# Interface mutations in a minibinder against a rhodanese-like domain protein

The starting design was an 82-residue minibinder whose two helices lay against its target, a rhodanese-like domain protein. All structures and binding changes described here were computed, not measured.

Target sequence: MKHNLSIICLFFVAAYTGFAQESLDGLLKKHHTSKVPYISVEELAMPNTQALILDAREFQEYQVSHIKDAVFVGYNTFNLEQTALLINNKQQPIVVYCSLGIRSETISNRLLKAGYTNVYNVYGGIFEWVNNGFDVYDSKGNKTNNIHAFSPEWSKWLKKGNKVFN

Starting design: QQQQQQQEQHWERIRQIRKAFRIFRILMKVLAFVMKEIEEEKKENGGEADEEDEELAIILIRLMIAQMAYILALIEERRQQQ

Folding the sequences together gives this model.
């Protein structure tokens, strides 16, 4: 009873002070150079969110695990013409992710410049997705705790899961 | 210059939306704690929970509903600016 009120007060103080995510915000603001808007992992995870999800990492990263139903398009091997075959019209919702949202800014911007008008970059990428407790799947379609962490330096942004480096 | 203004608008919008989701998540955690307390009270009191705790759970649910409505409004505003 009285403990519940104290917890509520602490909750509101914590929420009001904004303890979150400043280092990720700082990283992404430094690298944000295009007009492509972000989408959060929470919005992407909502049941009513319908979007073509594009994985803009390297193939070996995708093979370790990926967001359910994500289509591999690559970063170094990205092919706009091939990717366009997946898209029904220029207004179709498209979401592009990589590990953190840096590589995927490049790929999503290429789509925007090609006339696709409903393109989003995933804020914090698959690392943020996993950090929020959302599921990832291996190439066999099974849930997994494995997640490619890109490199030892960048893996500090991945807070959960079993880090894989190949 | 228009690109810089649009970049800043998108940046501020995603920060606003992410903050709104953080608040919703905190409400969920507090509700989960209150529901756990209610469950323990029922075990200790023969199936009866403290009325104040049950009323608090209802308030938290109402706050979560209002917060989600706010989140959806923010998302819709962003989509209309596209």
């Amino acid at each position: 009873m009285k403990h519940n009120l104290s917890i509520i007060c602490l909750f509101f103080v914590a929420a009001y002070t904004g303890f979150a995510q400043e280092s990720l915000d700082g990283l992404l603001k430094k690298h944000h150079t295009s007009k492509v808007p972000y989408i959060s992992v929470e919005e992407l995870a909502m049941p009513n969110t319908q979007a073509l999800i594009l994985d803009a990492r390297e193939f070996q990263e995708y093979q370790v695990s990926h967001i359910k139903d994500a289509v591999f398009v690559g970063y170094n091997t990205f092919n706009l013409e091939q990717t366009a075959l997946l898209i029904n019209n220029k207004q179709q919702p498209i979401v592009v992710y990589c590990s953190l949202g840096i590589r995927s800014e490049t790929i999503s911007n290429r789509l925007l410049k090609a006339g696709y008008t409903n393109v989003y970059n995933v804020y914090g990428g698959i690392f943020e997705w996993v950090n929020n407790g959302f599921d990832v799947y291996d190439s066999k379609g099974n849930k997994t705790n494995n997640i490619h962490a890109f490199s030892p330096e960048w893996s500090k942004w991945l807070k959960k899961g079993n880090k894989v480096f190949n | 210059q228009q690109q810089q203004q649009q970049q800043e608008q998108h940046w501020e919008r995603i920060r606003q939306i992410r903050k709104a989701f953080r608040i919703f998540r905190i409400l969920m955690k507090v509700l989960a704690f209150v529901m756990k307390e209610i469950e323990e009270e029922k075990k200790e009191n023969g199936g009866e929970a403290d009325e104040e705790d049950e009323e608090l759970a209802i308030i938290l649910i109402r706050l979560m509903i209002a917060q989600m409505a706010y989140i959806l409004a923010l998302i819709e505003e962003r989509r209309q600016q596209q």

Helix 1 supplied most of the interface. Its Q7 and H10 hydrogen-bonded to the backbone of the target's T33–K35 loop, while its W11 and I14 rested against target Y38 and Y123. Binder R18 formed salt bridges with target D25 and E128, and binder F21 lay across target E42 and E43. From helix 2, R78 and R79 paired with target E43. This sequence served as the first working design.

## 1. Q7->R + I14->T + K36->A

When Q7->R + I14->T + K36->A was introduced, the binder was predicted to bind worse. Binder R7 stayed beside target T33 and S34 but lost glutamine's hydrogen bonds to their backbone. The smaller T14 hydrogen-bonded to the backbone of target Y38 while giving up I39 and S40. Binder position 36 made no lasting contact, so the loss probably arose at 7 or 14.

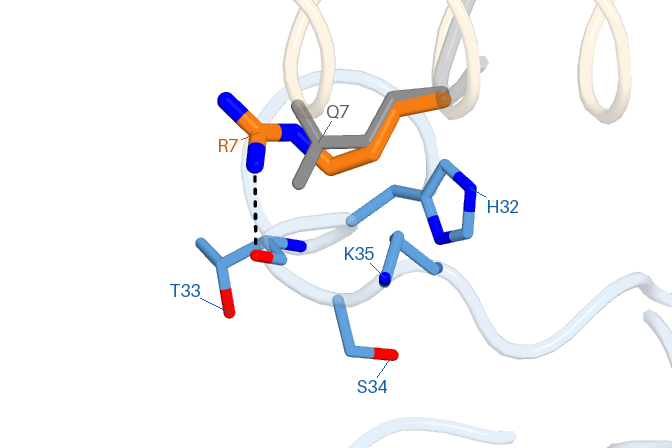
Q7->R beside target H32, T33, S34 and K35, with the old side chain gray, the new one orange and target residues blue. Throughout, dashed lines are the polar contacts of just the one model drawn; the text goes by what most predictions agree on, which may be fewer bonds.

## 2. I14->T + R62->L + Q81->L

Here I14->T + R62->L + Q81->L lowered predicted binding sharply. Binder T14 retained only target Y38, and salt bridges disappeared between binder R18 and target E128 and between binder R79 and target E43. Positions 62 and 81 in helix 2 lay outside the interface, which pointed to the lost hydrophobic bulk at 14, although indirect effects of the leucines remained possible.

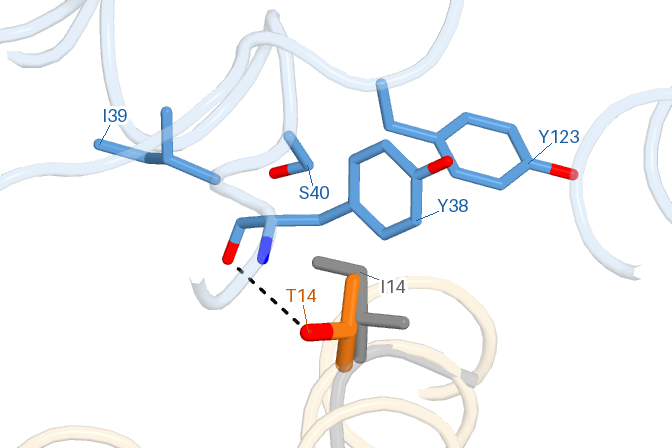
I14->T beside target Y38, I39, S40 and Y123.

## 3. F21->E + L27->F + F33->Y

The predicted outcome of F21->E + L27->F + F33->Y was a large loss of engagement. The mutant could not be placed reliably on the target, so its contacts were unknown. Of these binder positions, only 21 had been in steady contact, and a carboxylate there would plausibly be repelled by target E42 and E43.

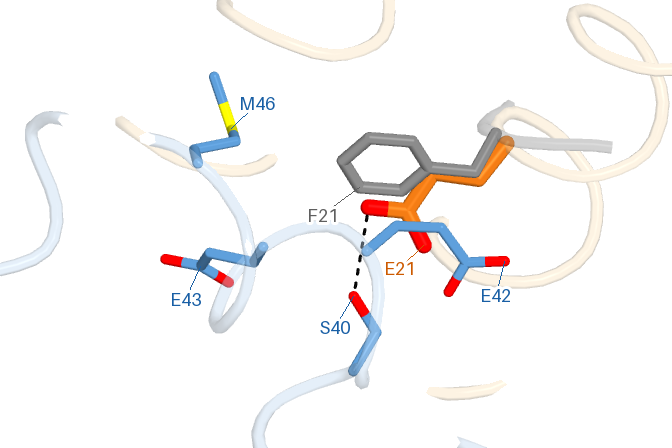
F21->E with target S40, E42, E43 and M46.

## 4. I26->M + D53->E

Under I26->M + D53->E, the modelled interaction was essentially unaffected. Binder M26 touched target A15 as isoleucine had, one hydrophobic side chain standing in for another. The longer E53 on helix 2 reached a hydrogen bond with target N4, without evident benefit. The starting sequence remained the working design.

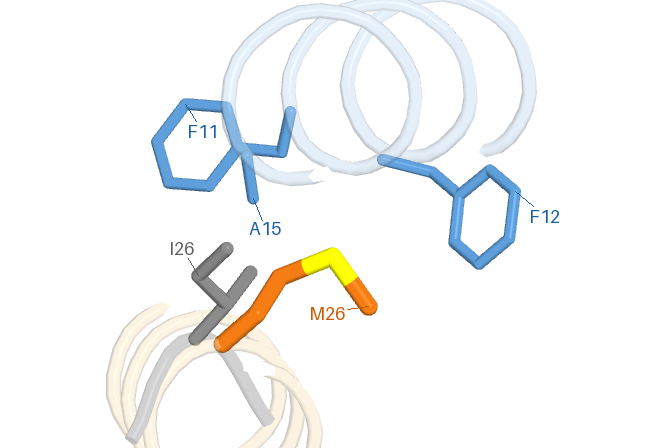
I26->M near target F11, F12 and A15.

## 5. R15->Q + L72->Y

Carrying R15->Q + L72->Y, the binder formed a stronger predicted interaction than the working design did. Binder position 15 traded a salt bridge with target D25 for a hydrogen bond to target Y123. On helix 2, Y72 settled against target M46, which leucine had only grazed. Either the new hydrogen bond or the pairing of an aromatic ring with methionine could have helped, and both mutations were carried forward.

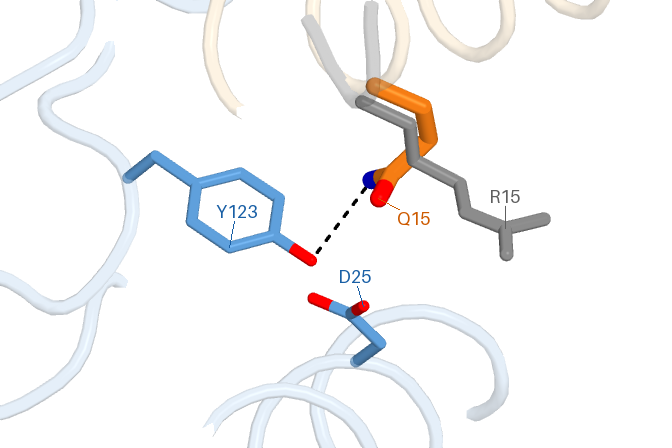
R15->Q with target D25 and Y123.

## 6. R22->K + I26->L + Y72->H

With R22->K + I26->L + Y72->H made, the binder was expected to bind about equally well. Binder K22 left target T17 and only brushed Q21, while binder position 26 moved from target V13 and A14, its partners in the working design, to F11 and A15. Binder H72 scarcely reached target M46, hinting that this contact was dispensable unless the other changes compensated. None was retained.

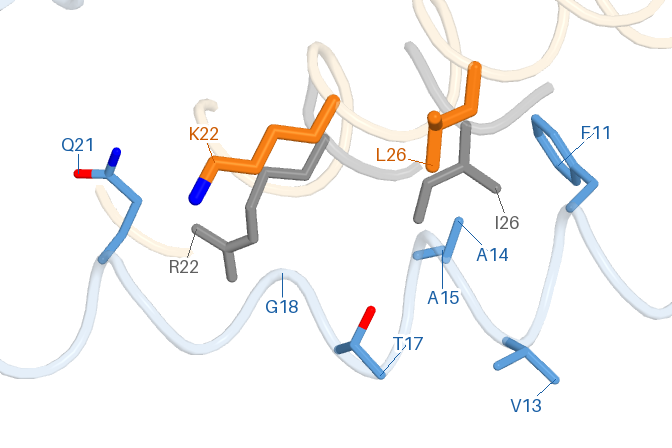
I26->L and R22->K near target F11, V13, A14, A15, T17 and Q21.

## 7. F33->Y + D53->E

Here F33->Y + D53->E kept computed binding roughly steady. Binder Y33 gained contact with target I7, whereas binder E53 lost the salt bridge that aspartate had made to target K2. Contacts with the target's N-terminal segment varied between models, suggesting that it contributed little. The working design was unchanged.

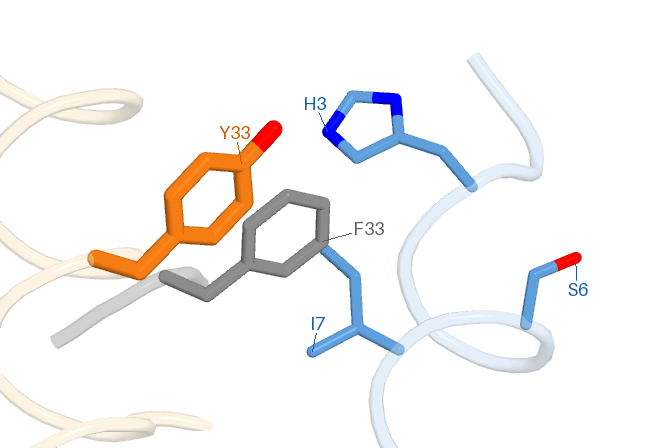
F33->Y near target H3, S6 and I7.

## 8. R79->Y + Q82->K

The outcome of R79->Y + Q82->K for modelled engagement was a loss. Uncharged Y79 could not replace the binder's salt bridge to target E43, and its terminal K82 lost glutamine's contacts with target P37 and Y120. Binder R78 also lost its hydrogen bond to Y120. The binder's C-terminus therefore appeared to be a useful anchor.

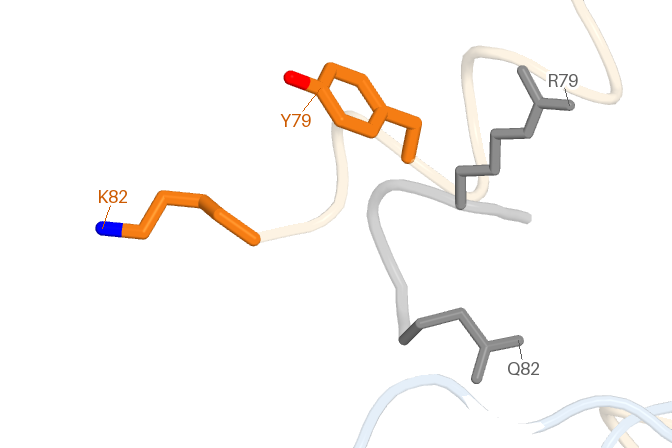
Q82->K and R79->Y, with the old binder laid onto the new pose and no target residue close enough to draw.

## 9. F21->M + R25->K

Under F21->M + R25->K, interaction was predicted to be strongly disfavoured. Binder M21 kept target E42 but not E43, and binder K25 exchanged the salt bridge with E42 for hydrogen bonds to target N132. Farther away, binder Q7 and H10 lost contacts with the target's T33–K35 loop. The flat ring, the arginine or both may have held helix 1 in register.

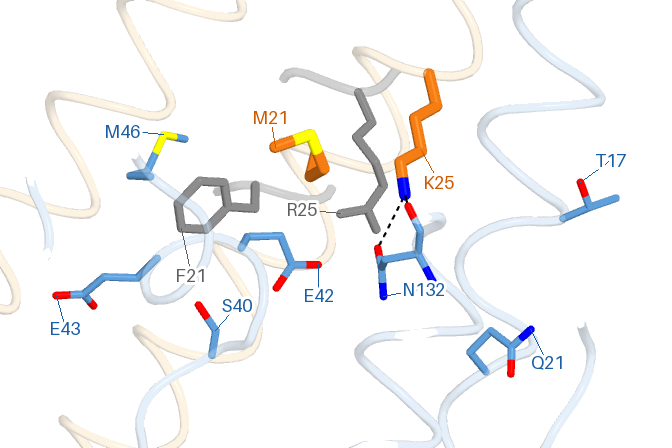
F21->M and R25->K with target S40, E42, E43, M46 and N132.

## 10. Q6->E + F21->Y + E52->Q

Carrying Q6->E + F21->Y + E52->Q, the binder formed a weaker predicted interaction than the working design did. The pose shifted, with binder Y21 meeting target E42 and M46 instead of E42 and E43, and the hold on the target's T33–K35 loop again loosened. Binder E6 and Q52 lost touch with target K35 and H3, respectively. The added hydroxyl may have displaced the ring, although its effect was not isolated.

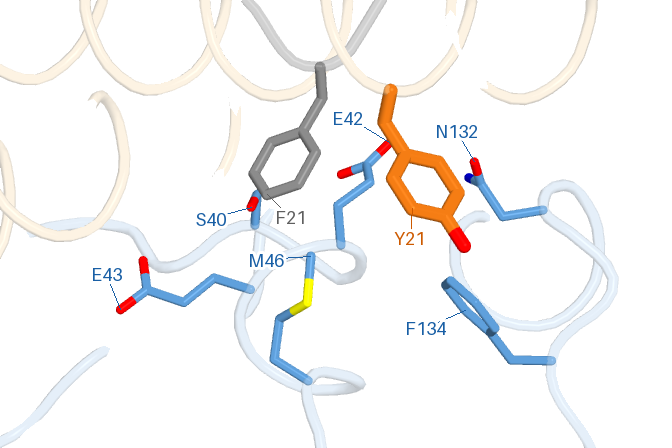
F21->Y among target S40, E42, E43, M46, N132 and F134.

## 11. Q4->E + Q7->R + H10->I

When Q4->E + Q7->R + H10->I was introduced, the binder was predicted to bind better. Binder I10 gave up histidine's hydrogen bond to the backbone of target K35 but nestled among H32, K35, V36 and Y38. Binder R7 lay along target H32–S34 without glutamine's hydrogen bond, and binder E4 had no stable partner. A hydrophobic patch extended by I10 seemed the likeliest explanation, though it was not tested alone. All three mutations entered the working design.

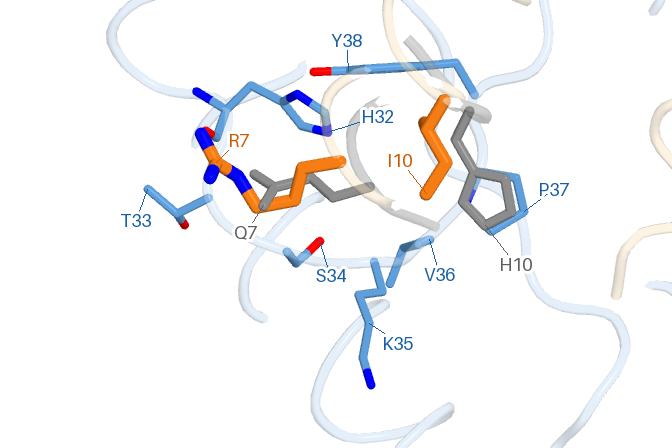
H10->I and Q7->R along target residues H32 to Y38.

## 12. Q3->E + E8->D + I14->T

Here Q3->E + E8->D + I14->T lowered computed binding. Binder T14 again lost target I39 and S40, and neighbouring binder I10 withdrew from target Y38. Binder E3 made no steady contact, and a new salt bridge from binder D8 to target K29 apparently failed to offset the poorer packing.

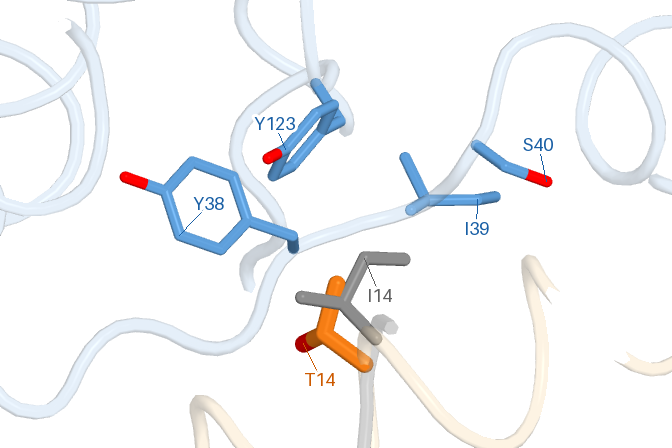
I14->T with target Y38, I39, S40 and Y123.

## 13. R7->T + W11->K + V30->Q

The predicted outcome of R7->T + W11->K + V30->Q was a severe loss of engagement. The binder's broad W11 ring had spanned target D25, L28, K29, H32, Y38 and Y123, whereas lysine reached only K29 and H32. Binder T7 kept only target T33, and binder Q30 moved from target F11 to L10. Removing the tryptophan was probably the most costly of these changes.

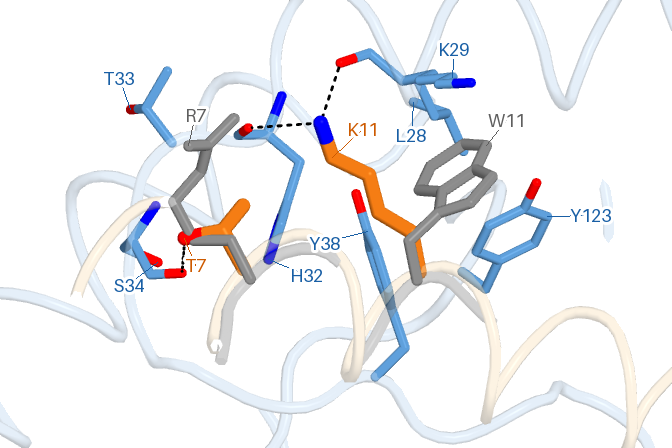
W11->K and R7->T with target L28, K29, H32, T33, S34, Y38 and Y123.

## 14. I14->T + K42->R

Under I14->T + K42->R, the modelled interaction was disfavoured. Binder T14 once more failed to reach target I39 and S40, and binder I10 lost target Y38. Because binder position 42 had no steady contact in either form, this mutant came closest to isolating the threonine. Every mutant containing it had fared worse, consistent with a need for isoleucine's larger, nonpolar surface.

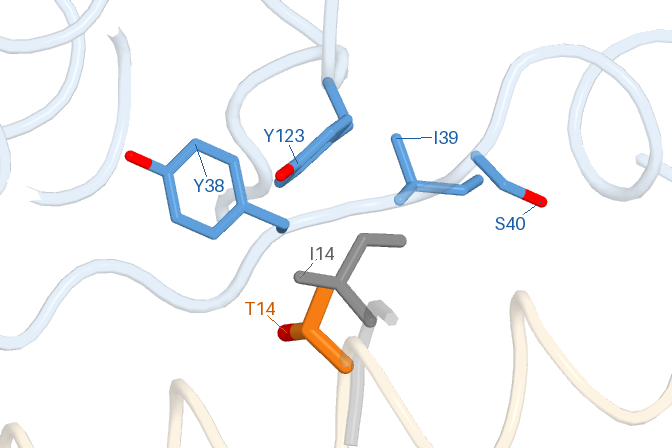
I14->T next to target Y38, I39, S40 and Y123.

## 15. Q15->Y + R22->L + R78->L

Carrying Q15->Y + R22->L + R78->L, the binder formed a far weaker predicted interaction than the working design did. The short, neutral L78 lost both the salt bridge to target E43 and the contact with Y120, while binder Y15 lost the hydrogen bond to target Y123. Binder position 22 had no steady partner before or after, so the damage probably came from 78, 15 or both.

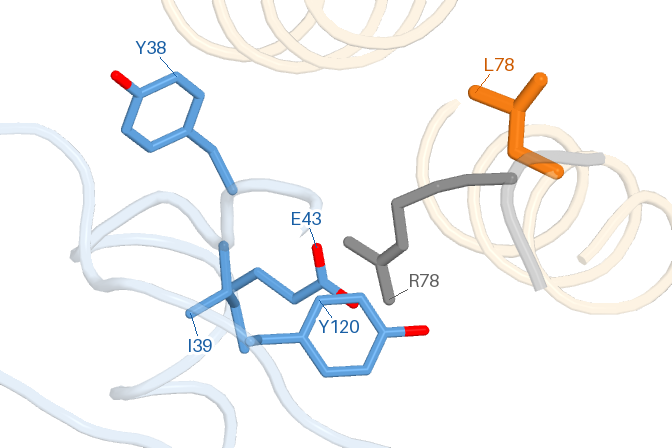
R78->L with target Y38, I39, E43 and Y120.

## The final design and the target's preferences

The best design was mutant 11, which combined Q4->E + Q7->R + H10->I + R15->Q + L72->Y and was predicted to bind better than the starting design.

Final design: QQQEQQREQIWERIQQIRKAFRIFRILMKVLAFVMKEIEEEKKENGGEADEEDEELAIILIRLMIAQMAYIYALIEERRQQQ

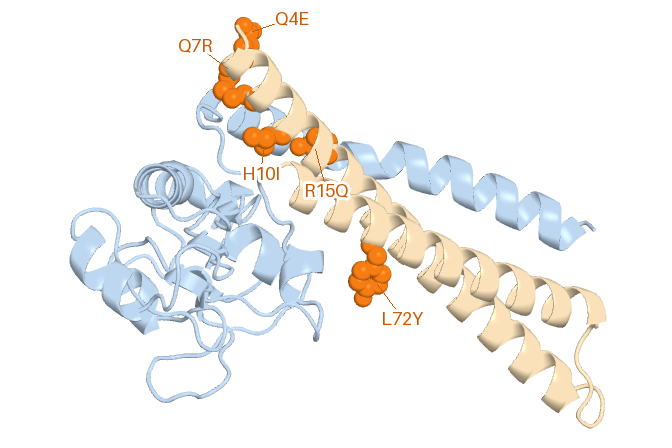
The final complex, with the target pale blue, the binder pale orange and side chains that differ from the start as orange spheres.

The predictions favoured a hydrophobic patch of binder I10, W11 and I14 around target Y38, flanked by a hydrogen-bonding Q15 directed at target Y123. They also favoured phenylalanine at binder position 21 and arginines facing the target's acidic residues: R25 at E42, and R78 and R79 at E43. Binder R18 bridged target D25 and E128 but was never varied, while binder positions 26, 53 and 72 tolerated the similar side chains tried.

Although mutations were always made in groups, the predictions argued against a smaller, polar residue at binder position 14, lysine at 11, and glutamate, methionine or even tyrosine at 21. They likewise argued against removing the arginines that paired with target E42 and E43.